Scientist: What surface does the nanobody cover on this FeS cluster biogenesis domain-containing protein? Here are the sequences, each numbered sequentially.

Target: MELLLTEEAKEKLQNQINEGEQVLLDIEDGDGPFADSLVTCQLDTSFRLIIVKKNTTKDLSLYTEKVKTPIGVIWIKKSALIYMDNPTTIAVEPTYKSLQLKGASGLLKGNLQIMHAE

Starting nanobody: EVQLVESGGGLVQAGDSLRLSCTASGRTSSISKMAWFRQAPGKEREFVSVILLSYGVTDYADSVRGRFSISADSAKNTVYLQMNSLKPEDTAVYYCAVILNWGGSRVHPPSSYSHWGQGTQVTVSS

The predicted pose of the binder on its target:
Amino acid sequence: MELLLTEEAKEKLQNQINEGEQVLLDIEDGDGPFADSLVTCQLDTSFRLIIVKKNTTKDLSLYTEKVKTPIGVIWIKKSALIYMDNPTTIAVEPTYKSLQLKGASGLLKGNLQIMHAE
Amino acid sequence: EVQLVESGGGLVQAGDSLRLSCTASGRTSSISKMAWFRQAPGKEREFVSVILLSYGVTDYADSVRGRFSISADSAKNTVYLQMNSLKPEDTAVYYCAVILNWGGSRVHPPSSYSHWGQGTQVTVSS
Repeated sequence: MELLLTEEAKEKLQNQINEGEQVLLDIEDGDGPFADSLVTCQLDTSFRLIIVKKNTTKDLSLYTEKVKTPIGVIWIKKSALIYMDNPTTIAVEPTYKSLQLKGASGLLKGNLQIMHAE
Repeated sequence: EVQLVESGGGLVQAGDSLRLSCTASGRTSSISKMAWFRQAPGKEREFVSVILLSYGVTDYADSVRGRFSISADSAKNTVYLQMNSLKPEDTAVYYCAVILNWGGSRVHPPSSYSHWGQGTQVTVSS
């Protein structure tokens, strides 16, 4: 799997990552340590980035796909892979400057949110 | 060109199990995802299950989650659908379909799939 960043996306993300933190590409599918307990069978696929503190006690075993990027390693949730293109690109939307997830299939996520986990 | 042949359909009773097979032939090296769809009489073709062959990642329609299991044997270019605890509402023609070259991140719409088999009938009597 290949994950690309535009130059704008690289700059925007670098500003939000502290030394030693881990970056996860997550999908809100109701599974894992960051899942909302109220989300059960929602059909909406919702990609997000999760920035996890260096000393986290969370079980990150679902994030099995290691991808090298210009901002370091990003770990992709295994279940997200089936909903991605190869390559997938993190870009910046030109009007509102929000992050986006894109691929050959088009826009995968129009407003790619960043969650800072404790 | 890719050709898909389904097999394993039949008439079973509610609560029974059945295993479908789909074998791909031709230019199979470009296949990235294989899926099962079904179409009941008078209804639209609906998504059942999909597998990303390179990683073994799967997804299921809510109506079959926990009862059906998709798997692949990449050496045989074959995908399987194990159907357990069958119900009369599972009665349909089951179709195998493929996505080529990892393109098609939207795996639920039938329009994402480039090649289809001719289908195999599954009938579940009460």

Colleague: It covers a helical stretch at target K78, S79 and L81, the following loop from I82 to N86, and nearby M1, E65 and S105. All the complexes are models, and every binding outcome is a prediction drawn from them. Each trial is compared with the reference, the best design so far.

Scientist: The first trial is K33H+L52N+D59R+S105Y. Binder K33 hydrogen-bonds to target I82's backbone, L52 lies against L81 and I82, and D59 bonds to Y83. Binder S105 touches Y83 and M84, and its backbone bonds to target D85 and S105. What happens?

Colleague: Predicted affinity is far lower, and the nanobody has no reliable placement. Lost hydrophobic contact, charge reversal or crowding could each be responsible.

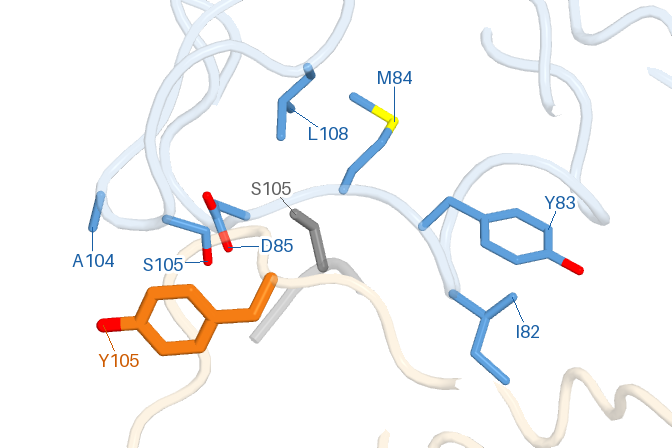
S105Y is overlaid on the reference pose near target Y83, M84 and D85, with the old side chain gray, the new one orange and target residues blue. The close-ups each come from a single predicted structure, whose polar contacts are dashed; only those that persist from model to model count as bonds in the text.

Scientist: What about I51V+Y55R+V57S+G103S? Binder Y55 bonds to target E65 and M1's backbone and rests on L81, while V57 covers K78, S79, L81 and I82. Binder I51 and G103 only graze the target.

Colleague: It is predicted to bind much worse, with no dependable pose. Making positions 55 and 57 more polar may strip hydrophobic cover from target L81 and I82.

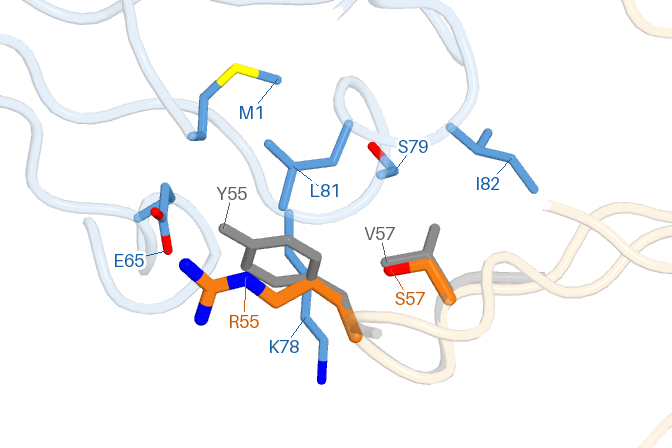
Y55R and V57S are overlaid on the reference pose near target E65, L81 and I82.

Scientist: And L52R+Y55F+D59E+S105R, at binder positions touching target E65 and L81 through D85?

Colleague: The combination is computed to be strongly unfavorable, and its position is uncertain. It adds two bulky cations and removes a hydrogen-bonding hydroxyl at 55, but these effects aren't separated here.

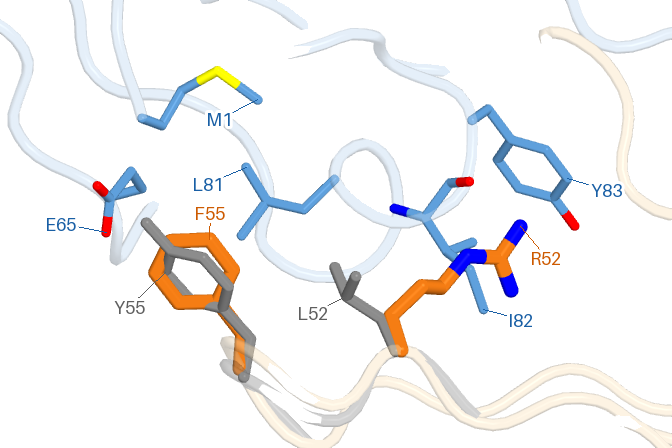
Y55F and L52R are overlaid on the reference pose near target E65, L81 and I82.

Scientist: How does G104S+V107I fare? In CDR3, G104's backbone bonds to target S105, and V107 rests on target Y83.

Colleague: Predicted binding is improved, so this becomes the reference. Binder S104 only brushes target D85 and S105, but I107 reaches both I82 and Y83. Extra hydrophobic contact may help, though neither change is tested alone.

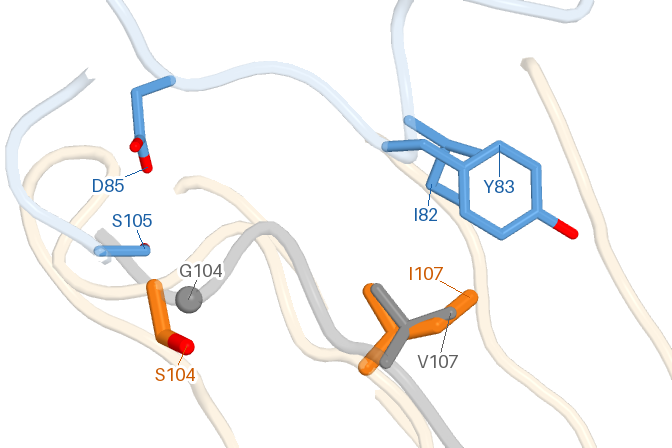
V107I and G104S are shown with target I82, Y83, D85 and S105.

Scientist: What does L52R do by itself, replacing the leucine against target L81 and I82?

Colleague: It is predicted to impair binding severely, leaving no credible pose. Those aliphatic target residues offer nothing to compensate a buried charge, so this site probably needs a nonpolar partner.

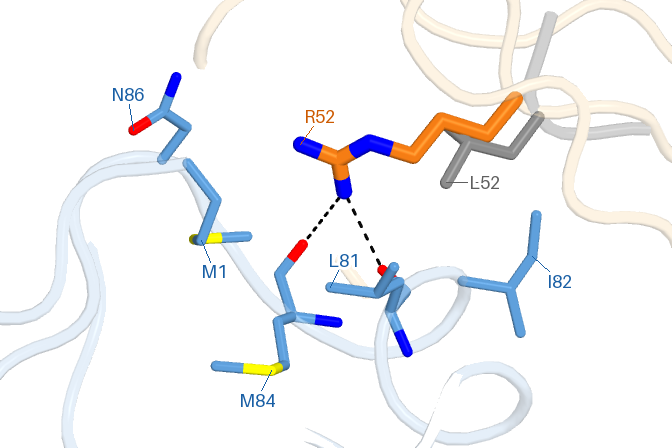
L52R is shown near target L81 and I82.

Scientist: And Y55A, at the tyrosine contacting target M1, E65 and L81?

Colleague: Predicted affinity is lower. Alanine loses both hydrogen bonds and hardly reaches target K78 and L81. Tyrosine likely suits this spot by offering a ring to L81 and a hydrogen-bond donor to E65.

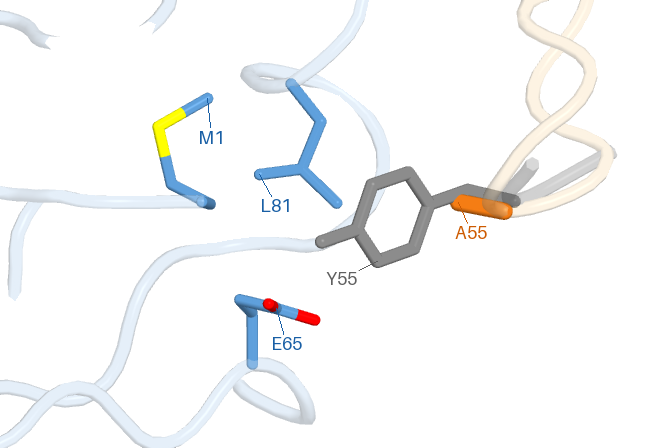
Y55A is shown with target M1, E65 and L81.

Scientist: Then S105G? In the reference, this serine touches target Y83 and M84 and bonds to target D85 and S105.

Colleague: Predicted binding is essentially unchanged, and the reference stays. Glycine keeps the backbone bond to target D85, while contacts elsewhere are both gained and lost. The serine side chain seems dispensable.

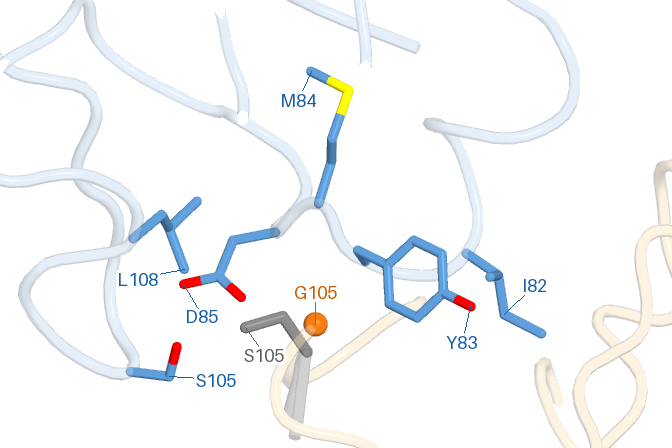
S105G is shown with target Y83, M84, D85 and S105.

Scientist: What if that same serine becomes arginine, in S105R?

Colleague: The change is computed to be highly unfavorable. Arginine lies against target Y83 and L108, but the bonds to target D85 and S105 disappear. Probably only a small residue lets the binder's backbone approach closely enough.

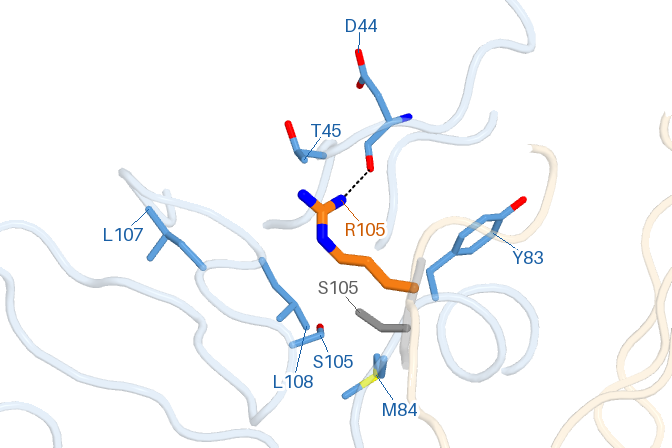
S105R is shown with target Y83, M84, L107 and L108.

Scientist: Consider L52M+Y55K+V57W+D59L. These CDR2 residues cover target K78 to I82 and bond to M1, E65 and Y83.

Colleague: Predicted binding is sharply reduced, with no settled pose. Tryptophan may be too large for the valine's place, and leucine cannot make D59's bond to target Y83, but no single cause is established.

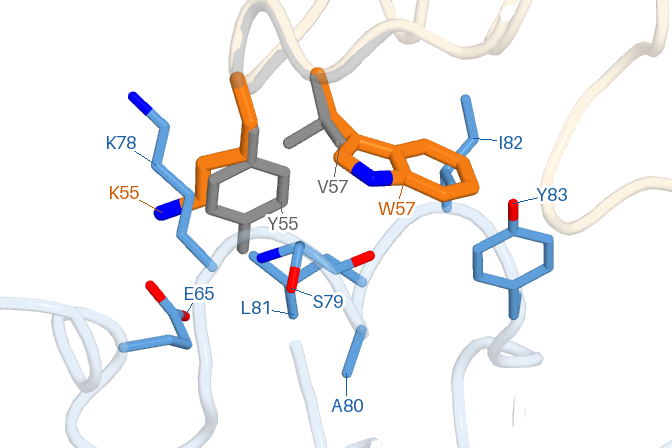
V57W and Y55K are overlaid on the reference pose near target E65, K78, L81 and I82.

Scientist: How about T58I, where the threonine just skims target I82?

Colleague: Predicted affinity is about the same, so it isn't kept. Isoleucine also only skims I82, and binder W102 loses contact with target M84. Added hydrophobicity presumably gains little on a side chain so far from the target.

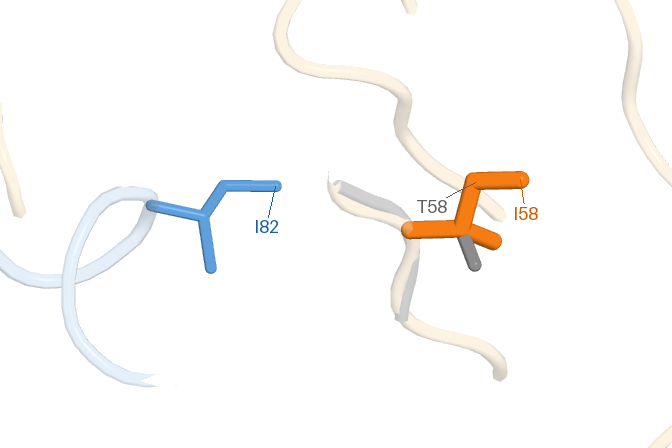
T58I is shown with target I82.

Scientist: And K33Y+V50P+I51M+Y55F? Binder K33 and V50 meet target I82, I51 brushes it, and Y55 contacts M1, E65 and L81.

Colleague: It is predicted to bind far worse, without a trustworthy placement. Proline could distort the binder's strand, and the lysine amine and tyrosine hydroxyl are both gone. Any of these might matter.

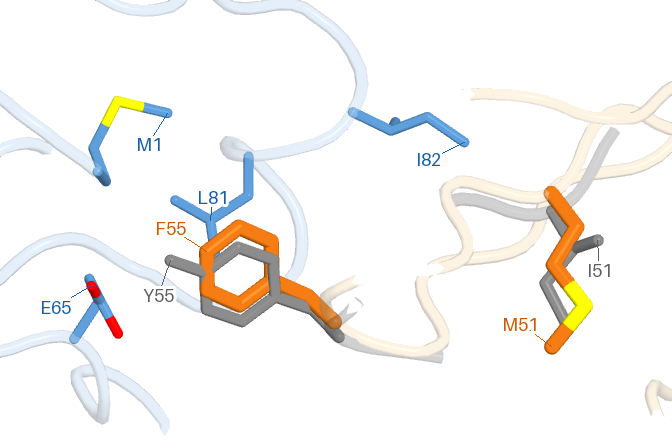
Y55F and I51M are overlaid on the reference pose near target E65, L81 and I82.

Scientist: What about G103R? That glycine makes only a glancing contact with target S105.

Colleague: It is predicted to improve binding and joins G104S+V107I in the reference. The backbone of R103 bonds to target S105, and binder W102 trades packing on target M84 for a bond to its backbone. No salt bridge appears, so replacing flexible glycine may instead help by steadying the loop.

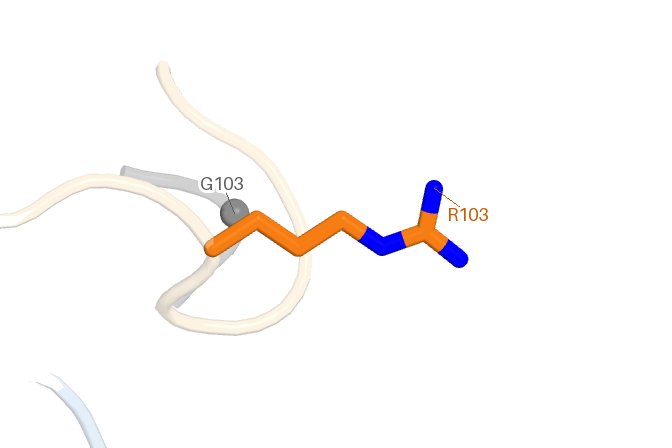
G103R is shown with no target residue close enough to be drawn.

Scientist: How does L52W+Y55K+W102L+S105G do? Binder W102 spans target M1, D85 and N86 and bonds to M84's backbone. The other three contact target M1, E65, L81 through D85, and S105.

Colleague: Predicted affinity is much lower, and the pose is unresolved. Since S105G alone is neutral, the likelier causes are crowding at 52 or losing the aromatic rings at 55 and 102.

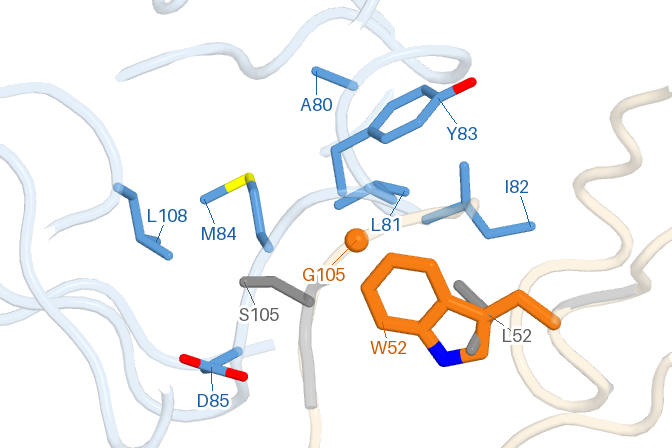
S105G and L52W are overlaid on the reference pose near target L81, I82, Y83 and D85.

Scientist: And S104G+I107V+H108R+P109L, which restores two starting residues? Binder S104 brushes target D85 and S105, I107 rests on I82 and Y83, and H108 and P109 have no lasting contact.

Colleague: This is computed to be favorable and becomes the reference. Binder G104 bonds through its backbone to target D85, and V107 still reaches I82 and Y83, so isoleucine isn't needed for that. Binder K33 gains a bond to target M84's backbone, D59 packs against Y83 and R103 against A104, while Y55 loses its M1 bond and binder S105 its Y83 contact.

Binder R108 and L109 still make no lasting contact. They may reshape the loop, but no one change can be credited.

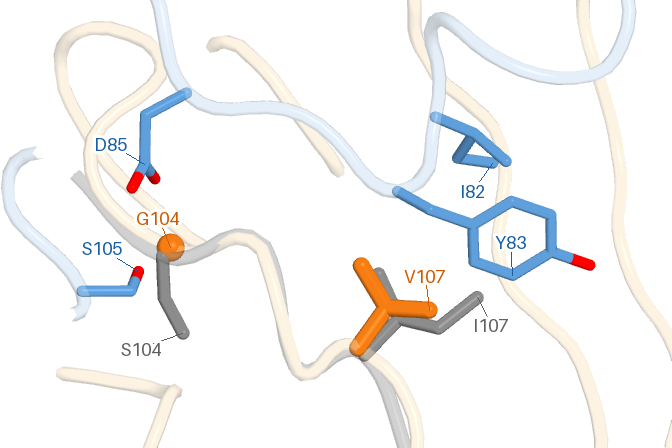
I107V and S104G are shown with target I82, Y83, D85 and S105.

Scientist: What of Y55H+W102L? Binder Y55 now contacts target E65 and L81, while W102 covers M1, L81, D85 and N86 and bonds to the backbones of M84 and N86.

Colleague: Predicted binding is greatly reduced. Histidine keeps the E65 bond and L81 contact, whereas leucine touches only N86. That points toward the missing tryptophan, though histidine may contribute.

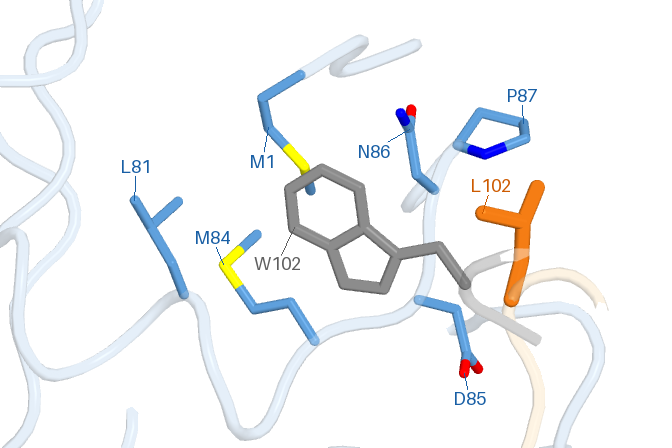
W102L is shown with target M1, L81, M84, D85 and N86.

Scientist: And W102S alone, at that same tryptophan?

Colleague: It is predicted to impair binding heavily. Serine touches target N86 and bonds to its backbone but leaves M1, L81, M84 and D85, and binder K33 loses its M84 bond. Small gains elsewhere don't compensate. The indole's broad face and NH donor probably supply what neither serine nor leucine can.

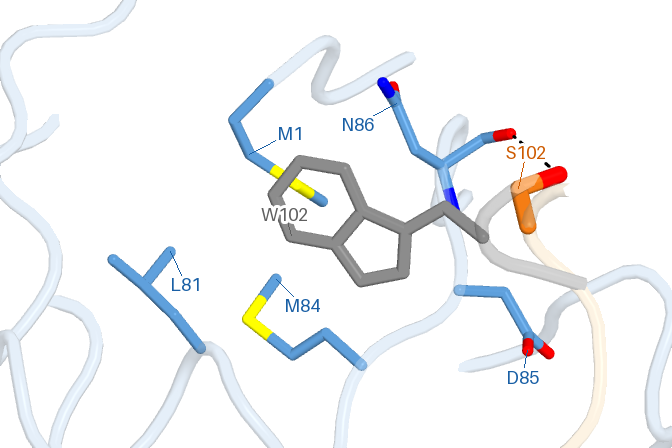
W102S is shown with target M1, L81, M84, D85 and N86.

Scientist: Which design is best overall?

Colleague: The one carrying G103R+H108R+P109L relative to the start. It is predicted to bind far better than the starting nanobody, with a confidently modeled interface.

Its sequence is: EVQLVESGGGLVQAGDSLRLSCTASGRTSSISKMAWFRQAPGKEREFVSVILLSYGVTDYADSVRGRFSISADSAKNTVYLQMNSLKPEDTAVYYCAVILNWRGSRVRLPSSYSHWGQGTQVTVSS

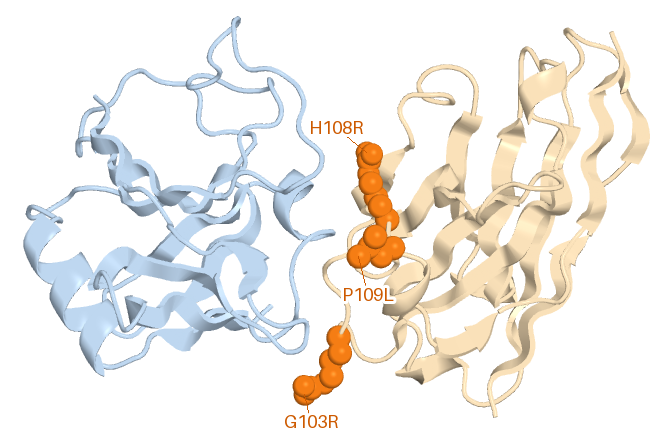
The final complex shows the target in pale blue and the binder in pale orange, with side chains that differ from the start as orange spheres.

Scientist: So what does this target want from a binder?

Colleague: The predictions favor hydrophobic cover for target L81 and I82, supplied by binder V50, L52, V57 and V107, with aromatics alongside: Y55 at target E65 and W102 across M1 and M84 to N86. Binder K33 and D59 add hydrogen bonds to the target's loop, though neither is tested alone.

In CDR3, they favor arginine over glycine at 103 and a small residue at 105, leaving the binder's backbone free to bond with target D85. They argue against arginine at 52 or 105, shrinking 55 or 102, and replacing several central contacts at once.